# Antibody Fv variants against Bifidobacterium acylphosphatase

The target was acylphosphatase from Bifidobacterium.

Target sequence: MMSDEIIRVHAVVTGMVQGVGFRYFVVMKTRSIGGLSGWVRNRYDGSVEVEAQGPRGSVAQLISALKVGPRWSQVEHVQVREIPTEGDDGAGMGDGAGSKRGFRAGGGSRRAAEQADSFRVYPDA

Starting Fv, numbered sequentially along each chain: VH: QVQLVQSGAEVKKPGASVKVSCKAFGYTFTGHQVHWVRQAPGQGLEWVGWIYPGNGDTKYAQKFQGRVTMTRDTSISTAYMELSRLRSDDTAVYYCARIVPIGEPFALDVWGQGTMVTVSS VL: DIQMTQSPSSVSASVGDRVTIACRASQDISKYLNWYQQRPGKAPQLLIYAASTLQSGVPSRFSGSGSGTDFTLTINSLQPEDFATYYCQQNYTFLLTFGGGTKLEIK

All structures and binding effects here were computed, and none was measured in an experiment.

## Light CDR3 and heavy CDR2 at target Trp72 and Met16

The first candidate changed light leucine 96 to phenylalanine, and predicted affinity fell relative to the starting design, which remained the baseline. Both side chains rested against target Trp72, but with the phenylalanine in place, heavy Gln33 lost its own contact with that tryptophan. The larger ring may have crowded a site shared by the two chains.

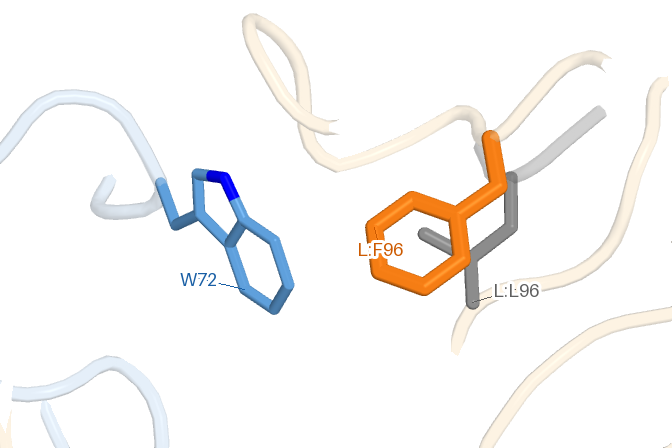
Light leucine 96 (gray) to phenylalanine (orange), beside target Trp72 (blue). Throughout, dashed lines are the polar contacts of just the one model drawn; some don't hold up in repeat predictions, and the text doesn't count them.

Changing heavy lysine 59 to serine together with light threonine 93 to glycine was expected to hurt badly. In the baseline, heavy Lys59 lay against target Met16, while light Thr93 only grazed target Trp72. The candidate could not be placed reliably on the target. Lost packing and a more flexible light CDR3 were both plausible causes.

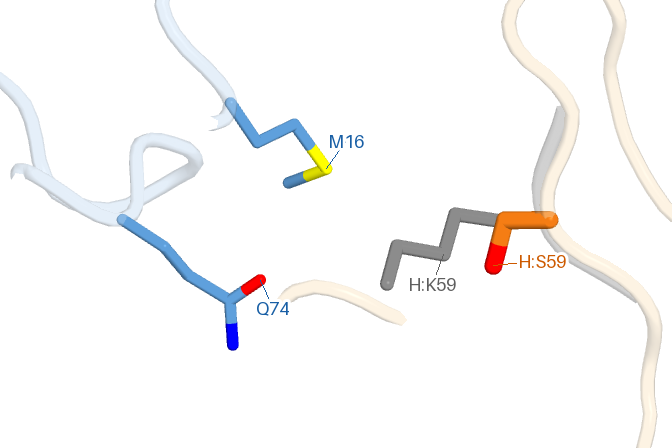
Heavy lysine 59 to serine, overlaid on the baseline pose, with target Met16 and Gln74.

## Heavy CDR3 at target Arg71 and Tyr24

With heavy glutamate 104 to glutamine and light threonine 93 to alanine, predicted affinity fell sharply. Heavy Glu104 had formed a salt bridge with target Arg71, which glutamine, similar in size but neutral, cannot reproduce. No dependable pose emerged. The missing charge was a likely cause, but both candidates that replaced light Thr93 fared badly, so that residue may have mattered despite its marginal contact.

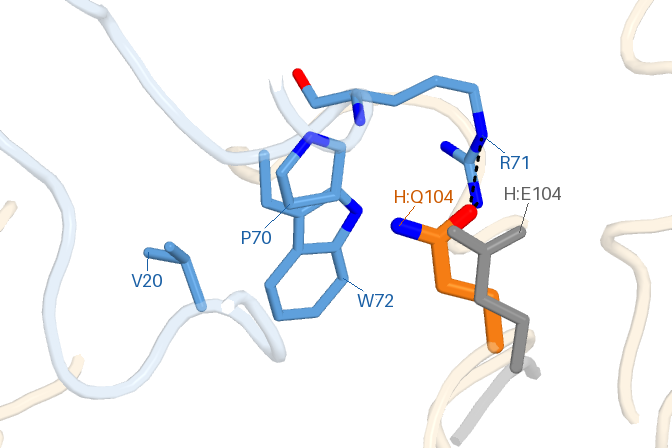
Heavy glutamate 104 to glutamine, with target Val20, Pro70, Arg71 and Trp72.

The substitution of heavy isoleucine 102 to leucine left predicted affinity essentially unchanged. Isoleucine had only brushed target Tyr24, whereas leucine, which branches farther from the backbone, settled against both Arg23 and Tyr24 in a target helix. The added contact brought no evident benefit, and the baseline kept its isoleucine.

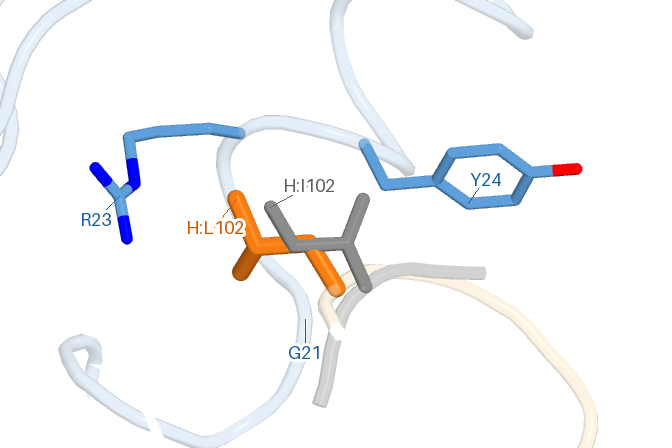
Heavy isoleucine 102 to leucine, with target Gly21, Arg23 and Tyr24.

Pairing heavy isoleucine 102 to arginine with light asparagine 91 to phenylalanine produced a large fall in predicted affinity. Light Asn91 had touched target Trp72 and made backbone hydrogen bonds to target Arg71 and Trp72. The candidate's binding geometry was uncertain. A bulky ring could have disturbed those bonds, or the new arginine could have been repelled by target Arg23.

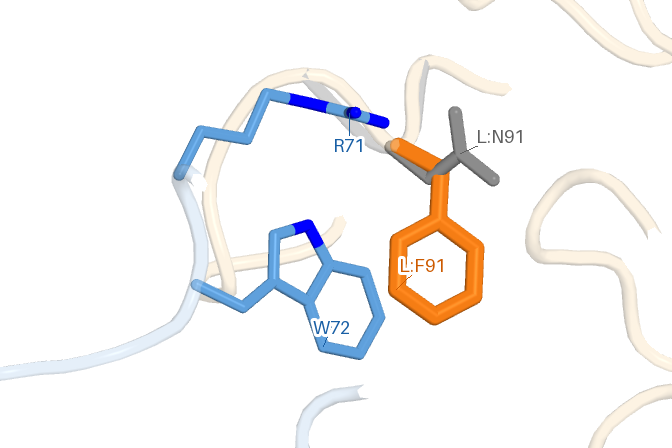
Light asparagine 91 to phenylalanine, overlaid on the baseline pose, with target Arg71 and Trp72.

## Antibody tyrosines facing the target loops

Predicted affinity fell on changing light tyrosine 32 to threonine. This CDR1 tyrosine had both lain against target Arg71 and hydrogen-bonded to it. Threonine retains a hydroxyl but was probably too short to do either job, although there was no trustworthy pose to confirm this.

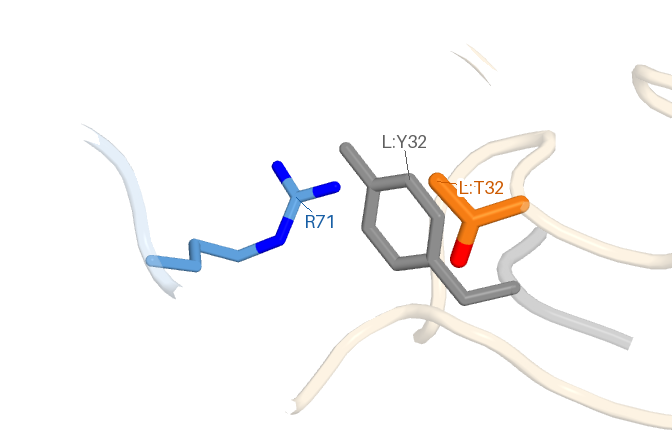
Light tyrosine 32 to threonine, with target Arg71.

In CDR3, light tyrosine 92 to glutamate was expected to hurt severely. The tyrosine had packed against target Arg71 while its backbone hydrogen-bonded to the same residue. The candidate's contacts could not be established. An acid near an arginine can look attractive, but the result suggested that a charge here could not replace the ring's broad surface.

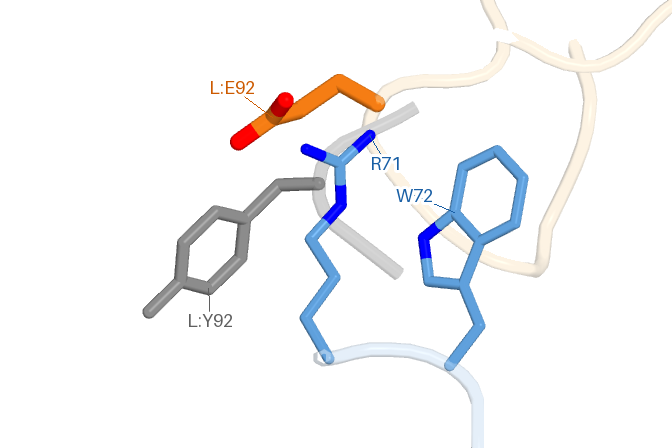
Light tyrosine 92 to glutamate, with target Arg71 and Trp72.

Heavy tyrosine 52 to tryptophan sent predicted affinity down steeply. In the baseline, this CDR2 ring sat against Gln18 and Gly19 in a target loop, and the candidate found no convincing pose. Glycine lets a ring approach the backbone closely, so there may have been no room for the larger indole.

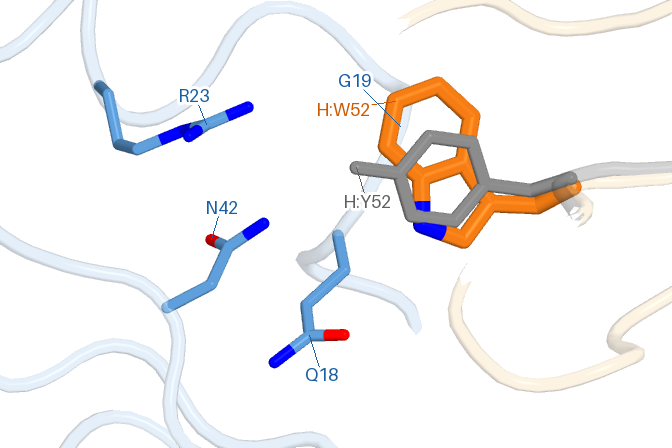
Heavy tyrosine 52 to tryptophan, overlaid on the baseline pose, with target Gln18, Gly19, Arg23 and Asn42.

For light tyrosine 32 to glutamate, the fall in predicted affinity was large. The substitution removed the ring and hydroxyl that had met target Arg71, and the Fv's placement became uncertain. Taken with the threonine candidate, this suggested that the position depended on aromatic packing, which neither a small polar group nor a negative charge supplied.

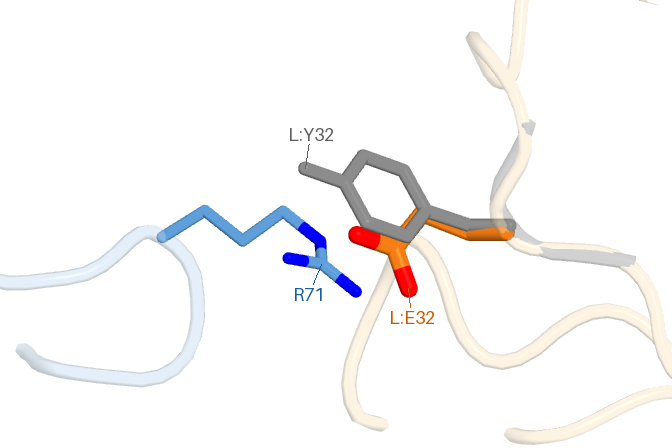
Light tyrosine 32 to glutamate, overlaid on the baseline pose, with target Arg71.

A candidate carrying heavy tyrosine 52 to glutamine was expected to hurt binding greatly. Glutamine can form hydrogen bonds but lacks the ring that had covered target Gln18 and Gly19, and its own contacts remained unresolved. Since tryptophan had also fared badly, the site appeared to need a flat side chain of about tyrosine's size. The starting design was still the baseline.

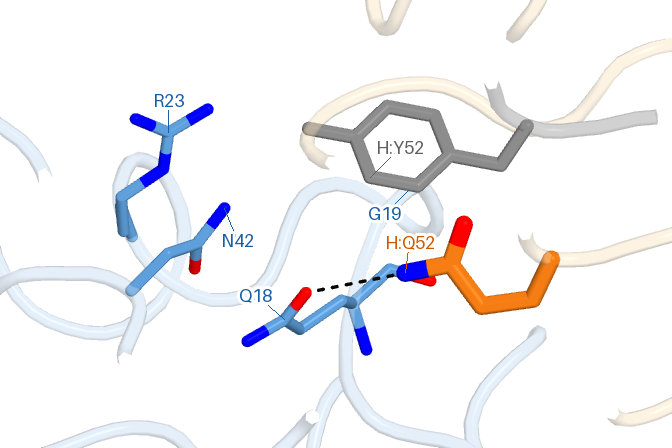
Heavy tyrosine 52 to glutamine, with target Gln18, Gly19, Arg23 and Asn42.

## The CDR3 loops around target Arg71, Trp72 and Tyr24

When light asparagine 91 to glutamate was combined with light phenylalanine 94 to serine, predicted affinity rose strongly. Light Glu91 kept the backbone hydrogen bonds to target Arg71 and Trp72, no longer packed against the tryptophan, and added a salt bridge to the arginine. Light Ser94 still touched target Trp72 but gave up the phenylalanine's contact with target Met16. Elsewhere, heavy Glu104 gained contact with target Tyr24.

The new charge pair offered a plausible explanation, as did reduced bulk at light position 94, but neither substitution was tested alone. Both were carried into the new baseline.

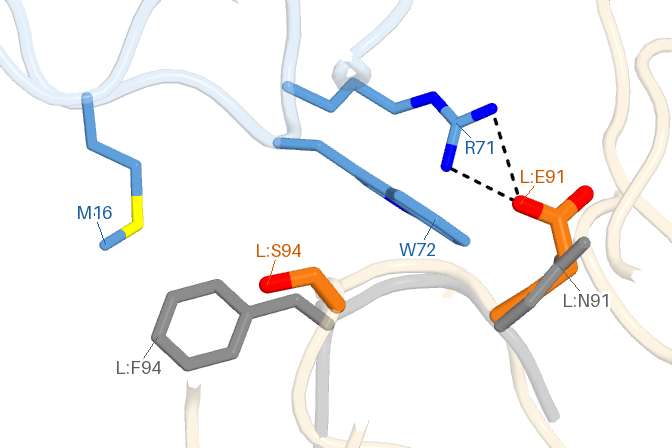
Light asparagine 91 to glutamate and light phenylalanine 94 to serine, with target Met16, Arg71 and Trp72.

Heavy threonine 58 to alanine with light serine 94 to arginine lowered predicted affinity from that baseline. Heavy Thr58 had skimmed target Met16, and alanine made no lasting contact. Light Arg94 reached farther than serine, touching target Met16, Trp72 and Gln74 and hydrogen-bonding to the tryptophan's backbone.

The pose also shifted. Heavy Gly31 gained a backbone hydrogen bond with target Gly19, heavy His32 met the same glycine, and heavy Gln33 touched target Met16. In exchange, heavy Gln33 lost its hydrogen bond to the backbone of target Gly19, and heavy Tyr52 came away from target Gln18 and Gly19. Those losses may have outweighed the gains, and neither substitution was kept.

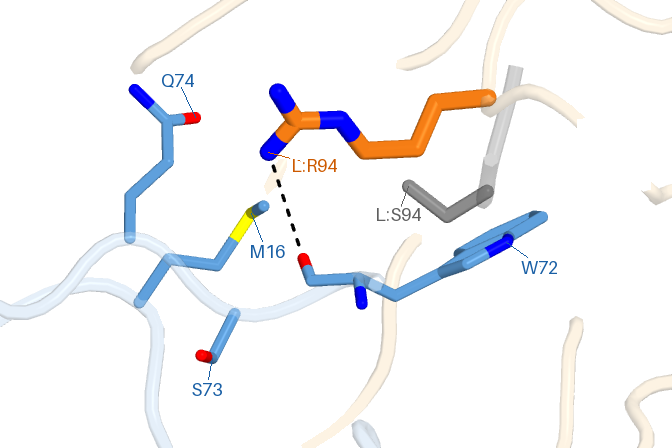
Light serine 94 to arginine, with target Met16, Trp72, Ser73 and Gln74.

Heavy proline 101 to glutamine was expected to help. The proline had made no consistent contact with the target, whereas the longer glutamine lay against target Tyr24. The gain may have come from that packing, or from freeing the heavy CDR3 backbone of proline's constraint. This candidate became the baseline.

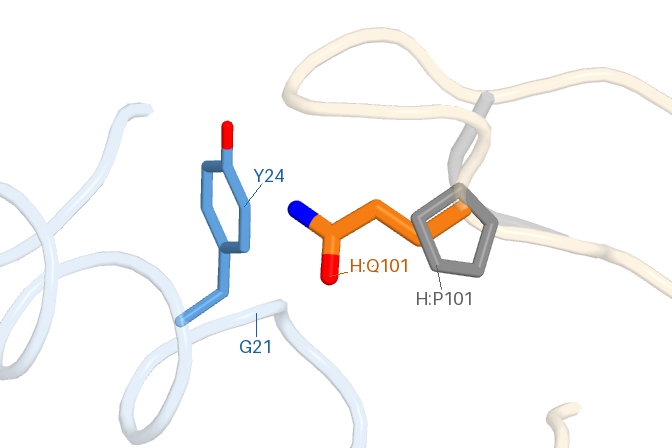
Heavy proline 101 to glutamine, with target Gly21 and Tyr24.

After light glutamate 91 to arginine and light serine 94 to isoleucine, predicted affinity fell far below the baseline. Light Glu91 had paired with target Arg71 and light Ser94 had touched target Trp72, but no reliable complex was obtained for their replacements. Charge reversal probably turned attraction into repulsion, though the branched isoleucine could also have contributed. The baseline stayed as it was.

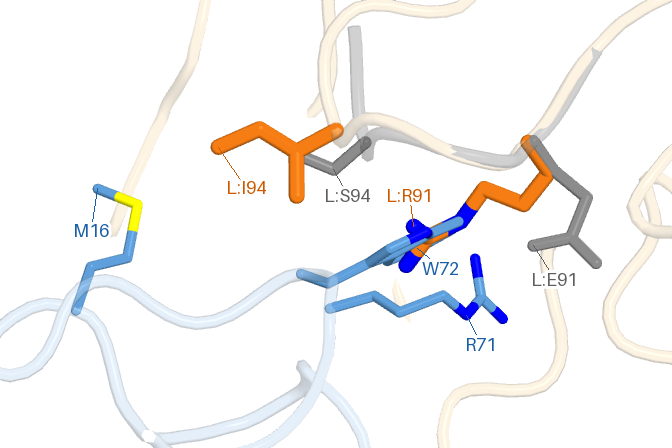
Light glutamate 91 to arginine and light serine 94 to isoleucine, overlaid on the baseline pose, with target Met16, Arg71 and Trp72.

## The whole interface

The best design combined light asparagine 91 to glutamate, light phenylalanine 94 to serine and heavy proline 101 to glutamine. Its predicted affinity was far above that of the start, and its interface was modelled with confidence.

Best design: VH: QVQLVQSGAEVKKPGASVKVSCKAFGYTFTGHQVHWVRQAPGQGLEWVGWIYPGNGDTKYAQKFQGRVTMTRDTSISTAYMELSRLRSDDTAVYYCARIVQIGEPFALDVWGQGTMVTVSS VL: DIQMTQSPSSVSASVGDRVTIACRASQDISKYLNWYQQRPGKAPQLLIYAASTLQSGVPSRFSGSGSGTDFTLTINSLQPEDFATYYCQQEYTSLLTFGGGTKLEIK

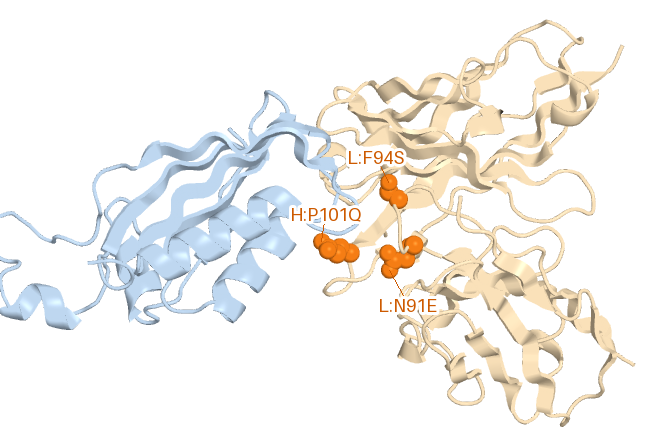
The whole complex, with the target in pale blue, the Fv in pale orange and the side chains that differ from the start as orange spheres.

The predictions favored surrounding target Arg71 with both acids and aromatic rings, each in its own place: glutamates at light 91 and heavy 104 for salt bridges, and tyrosines at light 32 and 92 for packing. Target Trp72 sat against heavy Gln33, Ile99 and Phe106 and light Ser94 and Leu96. Leucine was preferred to phenylalanine at light 96, while support for a small residue at light 94 came only from paired substitutions.

At target Gln18 and Gly19, the predictions favored tyrosine at heavy 52, accompanied by hydrogen bonds from heavy Gln33 and Asn55. Heavy Trp50, Asp57 and Lys59 covered target Met16, and glutamine at heavy 101 supplied the reach to meet target Tyr24.

The predictions argued against trading the light tyrosines for acids or a short polar residue, and against enlarging or removing the ring at heavy 52. Paired substitutions also cautioned against neutralizing or reversing the charges facing target Arg71, adding bulk at light 91, shortening heavy Lys59 or replacing light Thr93. Extra contacts alone did not ensure higher predicted affinity, particularly when established ones were displaced.